# Side-chain replacements in a nanobody against a Prochlorococcus nuclease

The target was a nuclease from Prochlorococcus.

Target sequence: MNKFFTKILILLASLFWFHSGVDAAEILQVTSSSVLLIGDHNRTYTVKLACTEITPDLEEESLKWLKKQLPRHTKVNLKPKGSVNGVLVAKVIPFDSEIDITEKYINEGLATNKC

Starting nanobody, numbered sequentially along the chain: ELQLVESGGGLVQAGGSLTVSCAASGFTDNILFEGWSRQAPGKERELVAYISSSGSTDYEDTVKGRFTISRDNAKNTLYLQMNSLKPEDTAMYYCARWVLRPGLTDYWGQGTQVTVSG

The predicted pose of the binder on its target:
Amino acid sequence: MNKFFTKILILLASLFWFHSGVDAAEILQVTSSSVLLIGDHNRTYTVKLACTEITPDLEEESLKWLKKQLPRHTKVNLKPKGSVNGVLVAKVIPFDSEIDITEKYINEGLATNKC
Amino acid sequence: ELQLVESGGGLVQAGGSLTVSCAASGFTDNILFEGWSRQAPGKERELVAYISSSGSTDYEDTVKGRFTISRDNAKNTLYLQMNSLKPEDTAMYYCARWVLRPGLTDYWGQGTQVTVSG
């Protein structure tokens, strides 16, 4: 009896988590080496990577790299830090890797941490 | 016009619990995120918990399982329930809202001090 009800409860909990994951923010477009267009339900807004400074000589290389890291529909967790000129400033953490994209940038030698 | 007012801070013993509140007035729509940040002396402000407009929550690793963020929409109030408090949780706690109108703007309260002794 208890084992049967336990299996049903675990299955239902998994379904709820799937549903929540579908509602997550996602990448629509990488517009520059540090700026993303985000889709979030019926809203679209721009995000600038927090704490990330790209060397100007590396802008085009960084943009190409970032597009490969964040293809359209990549699910991301956004950790808001503030806003600048109507743009959300946030840390961006893809669900699959759970690594802040800025940490990946720094490991590639394309950016420095500026906080 | 737009005000976020924190309350409920104070002195508490290590292992104790405390709930801080953030009452909001003057803006109620197009909120993308609501959350709590904290700043300890000599440290940067860090986001410890937030709620998205869809109700999804997330927490900083150091507070997961101990802190719970919640919202009472009828009172337009955000809560942070803090359990199993540690001295390293000592900080000024600020609530914030990220609002999309027409661009994105963040609004912050003045903070409430939480001090954990022991």

All structures were predicted, and every binding outcome was inferred from them rather than measured.

## 1. Position 50

The first mutant changed tyrosine 50 to phenylalanine in CDR2. The tyrosine had hydrogen-bonded to target Asn77 and the Leu78 backbone while resting against Lys79 and Pro80. The replacement was predicted to be neutral, and the starting design was kept. Phe50 retained only the packing, while binder Asp58 gained a salt bridge to target Lys79, so the hydroxyl appeared dispensable.

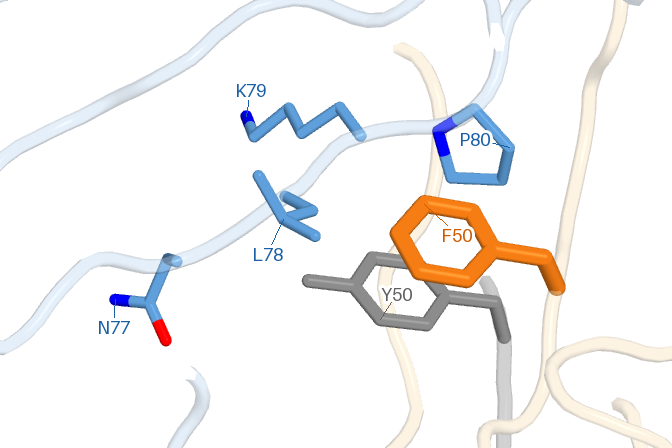
Tyrosine 50 (gray) to phenylalanine (orange), with target Asn77, Leu78, Lys79 and Pro80 in blue. The close-ups each come from a single predicted structure, whose polar contacts are dashed; the discussion ignores those that don't recur across predictions.

## 2. Position 98

In CDR3, tryptophan 98 to leucine removed a ring that lay against target Pro80, Gly82 and Leu88 and hydrogen-bonded to the Gly82 backbone. This was computed to be unfavorable. Leu98 only grazed target Pro80, probably being too small to cover the same surface, and its side chain could donate no hydrogen bond.

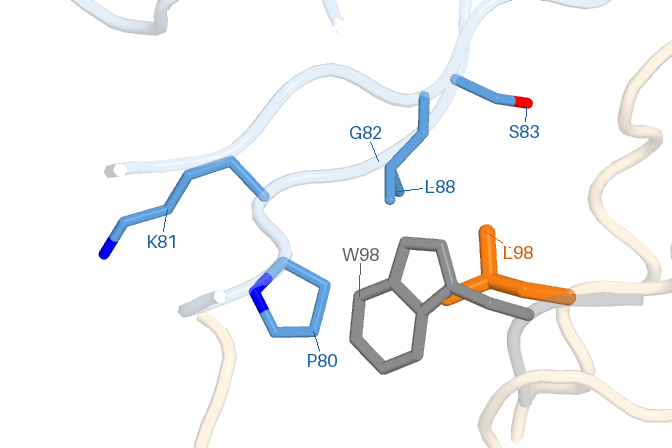
Tryptophan 98 to leucine, with target Pro80, Gly82 and Leu88.

## 3. Positions 58 and 98

Aspartate 58 to serine in CDR2 was combined with tryptophan 98 to glutamine. The aspartate had hydrogen-bonded to target Asn77, and the tryptophan had covered Pro80, Gly82 and Leu88. The pair was predicted to impair binding. The nanobody could not be placed reliably, leaving no contacts to explain the result.

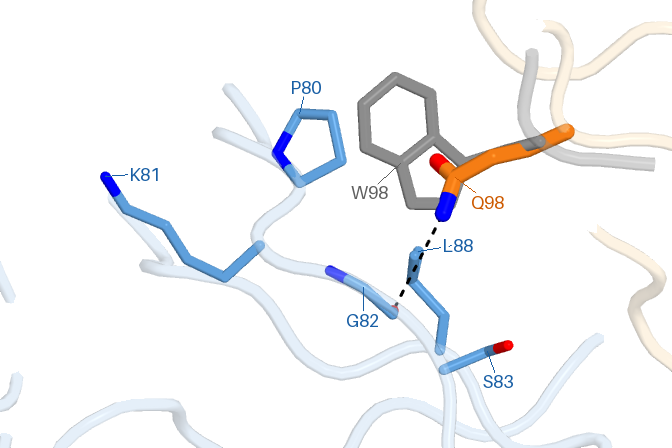
Tryptophan 98 to glutamine, with target Pro80, Gly82 and Leu88.

## 4. Position 50

Tyrosine 50 to proline replaced the side chain that spanned target Asn77 through Pro80. Predicted to be beneficial, this mutant became the best design so far. Pro50 touched only target Pro80, but binder Phe33, Leu47 and Asp58 gained contacts with target Leu88, Lys81 and Lys79, respectively, while some contacts with Arg43 and Leu78 disappeared. The compact ring may have let its neighbors settle closer to the target.

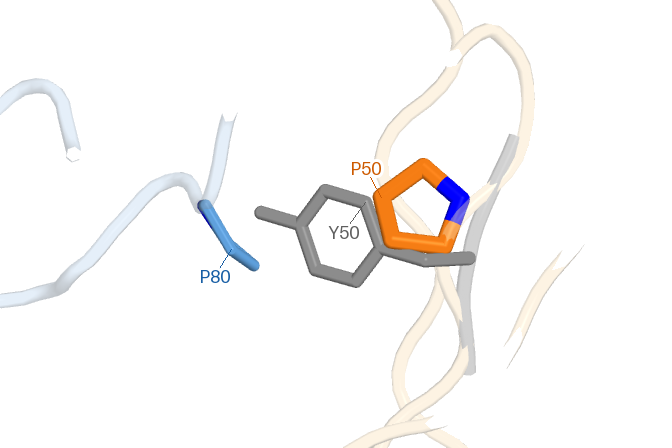
Tyrosine 50 to proline beside target Pro80, with the earlier binder superimposed on the new pose.

## 5. Positions 56 and 100

This mutant paired serine 56 to arginine in CDR2 with leucine 100 to tyrosine in CDR3. The serine had lacked a consistent partner, whereas the leucine had leaned on target Arg43 and Tyr45. The combination was computed to be favorable, and both replacements were carried forward.

Arg56 formed a salt bridge with target Asp23 and a hydrogen bond with Asn77, and binder Ser52 also bonded to that aspartate. Tyr100 lay along target Arg43 and hydrogen-bonded to the Thr44 backbone. Charge pairing or the broader ring could have contributed, but this mutant did not separate them.

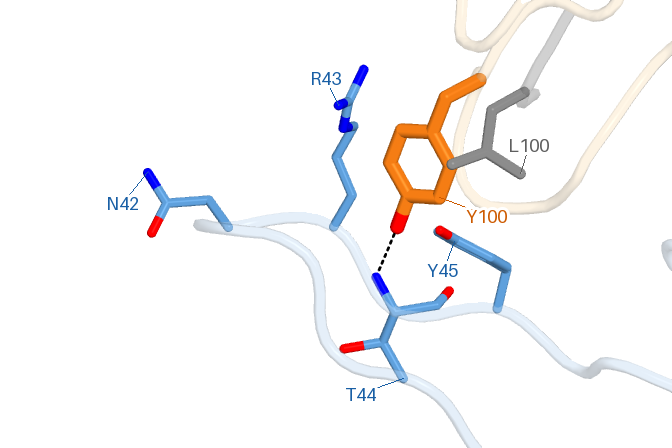
Leucine 100 to tyrosine, with target Arg43, Thr44 and Tyr45.

## 6. Position 32

Leucine 32 to tryptophan enlarged a CDR1 side chain that sat against target Arg43 and Tyr45. The change was predicted to be strongly deleterious. Trp32 reached target Tyr45, Leu78 and Leu88, but binder Pro50 parted from target Pro80, and binder Tyr100 lost its bond to target Thr44. The bulky indole seemed to gain its contacts at the expense of others.

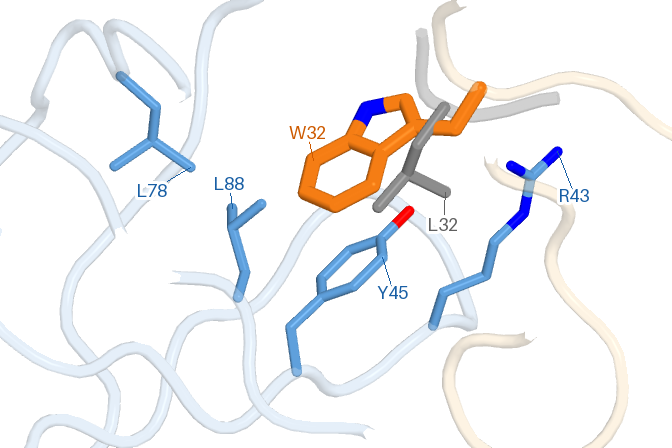
Leucine 32 to tryptophan, with target Arg43, Tyr45, Leu78 and Leu88.

## 7. Positions 30 and 58

Asparagine 30 to glutamine in CDR1 accompanied aspartate 58 to glutamine. The asparagine had brushed target Arg43, and the aspartate had rested on Lys79. Together they were computed to be unfavorable. Gln30 remained marginal, while Gln58 added hydrogen bonds to target Asn77 and the Leu78 backbone. These gains did not explain the outcome, although removing a negative charge near target Lys79 may have mattered.

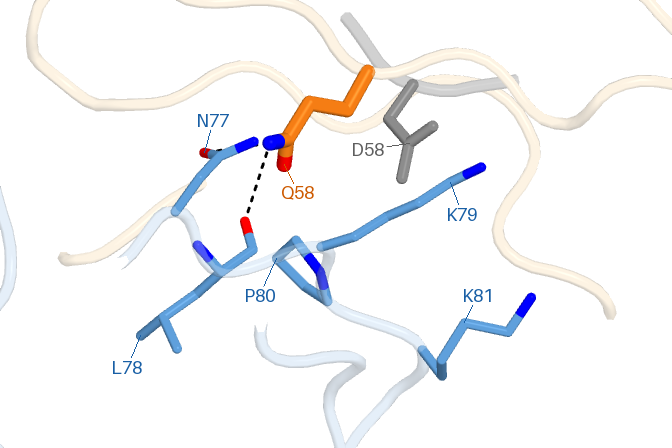
Aspartate 58 to glutamine, with target Asn77, Leu78 and Lys79.

## 8. Positions 100 and 104

Two CDR3 replacements came together, tyrosine 100 to leucine and leucine 104 to glycine. The tyrosine had engaged target Arg43 and Thr44, and the leucine had covered Gly86 and Leu88. The mutant was predicted to impair binding severely. Leu100 touched target Arg43 and Tyr45 without the backbone hydrogen bond, and Gly104 scarcely reached target Gly86. Both smaller residues plausibly buried less surface.

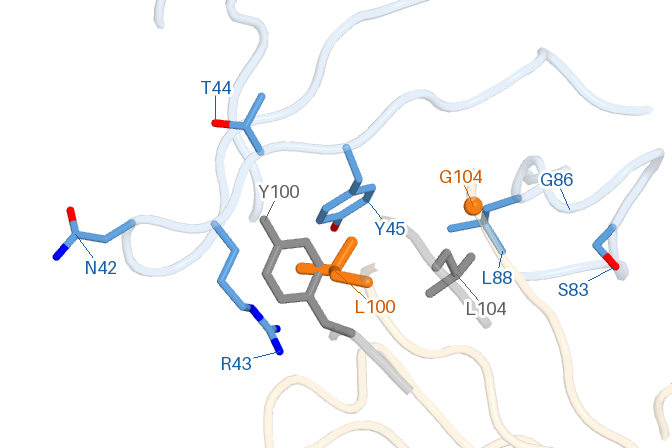
Tyrosine 100 to leucine and leucine 104 to glycine, with target Arg43, Thr44, Tyr45, Gly86 and Leu88.

## 9. Position 32

Leucine 32 to phenylalanine put an aromatic ring where the leucine had met target Arg43 and Tyr45. It was computed to be highly unfavorable. Phe32 kept only the tyrosine contact, and CDR2 lost hydrogen bonds to target Asp23 and Asn77. As with tryptophan, a rigid ring here apparently disturbed the fit elsewhere.

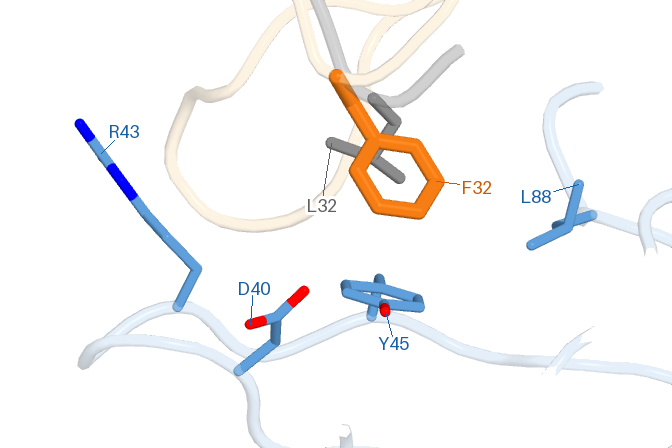
Leucine 32 to phenylalanine, with target Asp40, Arg43, Tyr45 and Leu88.

## 10. Positions 32 and 104

Leucine 32 to tryptophan was joined by leucine 104 to aspartate. The first leucine had contacted target Arg43 and Tyr45, the second Gly86 and Leu88. A strongly deleterious effect was predicted. The nanobody shifted, and Trp32 hydrogen-bonded to target Asp40 amid Tyr45, Val47, Leu78 and Leu88. Asp104 touched only target Gly86, and binder Tyr100 lost its bond to target Thr44. The tryptophan's extensive contacts apparently could not compensate for the altered fit.

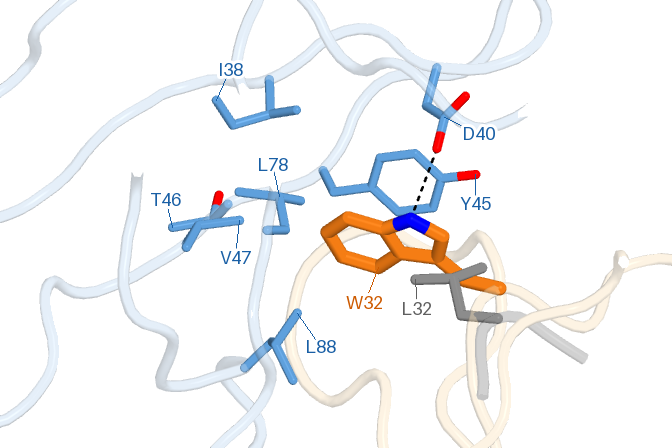
Leucine 32 to tryptophan, with target Asp40, Tyr45, Val47, Leu78 and Leu88.

## 11. Positions 56 and 100

Arginine 56 to asparagine was made with tyrosine 100 to phenylalanine. The arginine had engaged target Asp23 and Asn77, and the tyrosine Arg43 and Thr44. The pair was predicted to be neutral and was not retained. Asn56 had no stable partner, while Phe100 lay against target Arg43 and Tyr45. The lost polar contacts seemed replaceable, perhaps offset by added packing from binder Trp98 and Leu104.

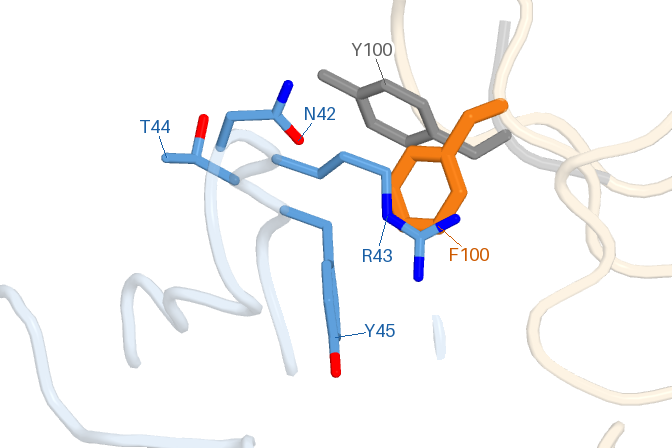
Tyrosine 100 to phenylalanine, with target Arg43, Thr44 and Tyr45.

## 12. Position 104

Leucine 104 to arginine introduced a positive charge where the leucine had covered target Gly86 and Leu88. This was predicted to impair binding. The nanobody moved, Arg104 merely skimmed target Gly86, and binder Tyr100 exchanged its hydrogen bond to target Thr44 for one to Asp40. A long, charged side chain probably suited this nonpolar patch poorly.

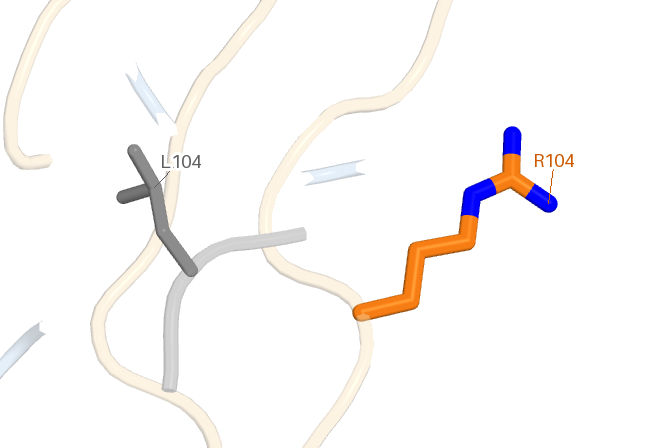
Leucine 104 to arginine, with the earlier binder overlaid on the new pose and no target residue near enough to draw.

## 13. Positions 52 and 56

Within CDR2, serine 52 to threonine accompanied arginine 56 to serine. Both original residues had engaged target Asp23, and the arginine also Asn77. The computed effect was neutral, leaving the best design so far unchanged. Thr52 met target Pro80 as binder Leu47 and Pro50 withdrew from it, and Ser56 made no lasting contact. The arginine again appeared nonessential, though a new salt bridge between binder Asp58 and target Lys91 may have compensated.

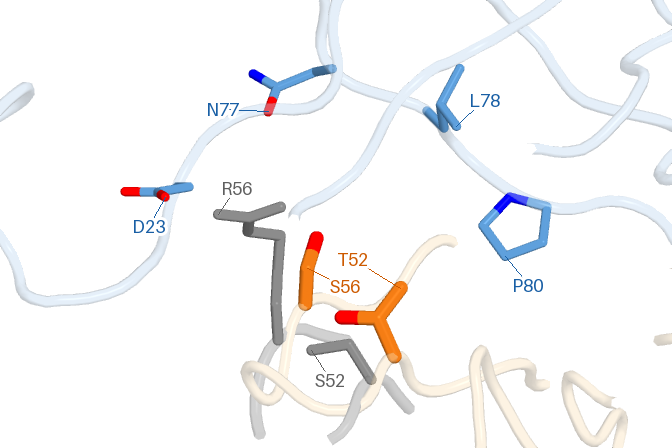
Arginine 56 to serine and serine 52 to threonine, with target Asp23, Asn77 and Pro80.

## 14. Position 104

Leucine 104 to aspartate was next made alone, at the contact with target Gly86 and Leu88. It was computed to be markedly unfavorable. Asp104 made no persistent contact, and binder Trp98 lost a hydrogen bond to target Ser83. Together with the glycine and arginine mutants, this suggested a need for hydrophobic bulk here.

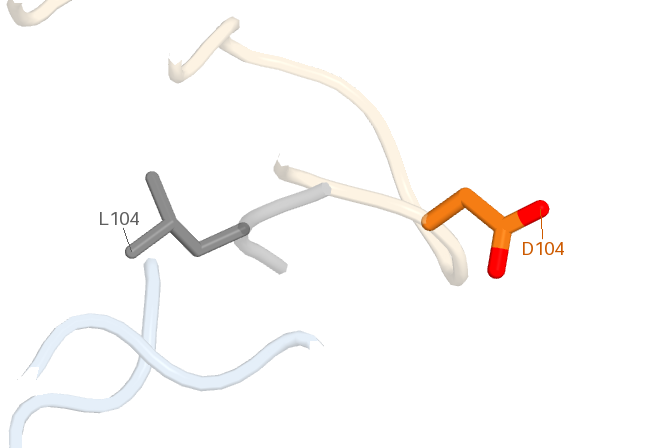
Leucine 104 to aspartate, with the earlier binder overlaid on the new pose and no target residue within drawing range.

## 15. Positions 30 and 102

Asparagine 30 to tyrosine was combined with proline 102 to glycine in CDR3. The asparagine had only grazed target Arg43, and the proline had no regular partner. The mutant was predicted to improve binding and became the best design so far. Tyr30 both lay against target Arg43 and hydrogen-bonded to it, while Gly102 made no stable contact. Tyrosine often pairs well with arginine's flat guanidinium group, a plausible explanation, although greater loop freedom could also have helped.

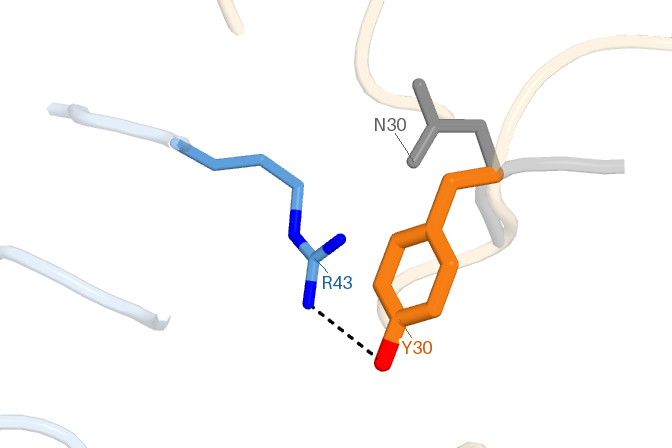
Asparagine 30 to tyrosine, with target Arg43.

## 16. Position 52

Serine 52 to threonine altered a residue that by then had no consistent target contact. The replacement was predicted to be neutral and was not adopted. Thr52 hydrogen-bonded to target Asp23 and touched Pro80, but binder Pro50 lost its own contact there, suggesting an even exchange.

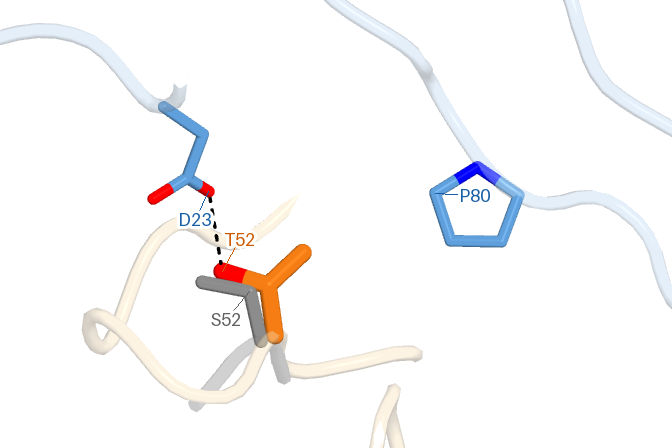
Serine 52 to threonine, with target Asp23 and Pro80.

## The final design and the target's preferences

Mutant 15 was the best overall, with predicted binding far better than that of the start. It carried Tyr30, Pro50, Arg56, Tyr100 and Gly102, and its interface was modeled with confidence.

Final sequence: ELQLVESGGGLVQAGGSLTVSCAASGFTDYILFEGWSRQAPGKERELVAPISSSGRTDYEDTVKGRFTISRDNAKNTLYLQMNSLKPEDTAMYYCARWVYRGGLTDYWGQGTQVTVSG

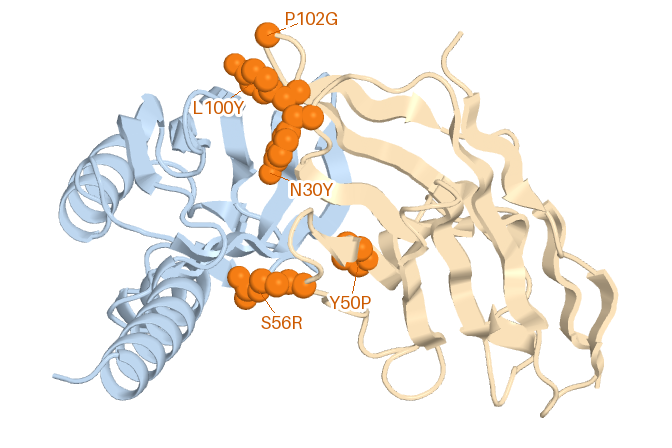
The final complex, with the target pale blue, the binder pale orange and the side chains differing from the start as orange spheres.

The predictions favored nonpolar coverage of target Pro80 and Leu88, supplied by binder Phe33, Leu47, a compact Pro50 and Leu104, with the large Trp98 alongside at target Ser83. Around target Arg43 and Tyr45, they favored leucine at binder position 32 and aromatic rings at 30 and 100, although neither ring was tested alone. Binder Asp58 rested on target Lys79, and the untested binder Glu60 formed a salt bridge with target Lys81, whereas binder positions 52 and 56 tolerated other polar residues.

The predictions disfavored aromatic bulk at binder position 32, smaller residues at 98, and either charge at 104. Glycine at 104 and loss of Asp58 were also suspect, but occurred only in double mutants. Additional contacts did not by themselves signal better predicted binding, particularly when they displaced existing ones.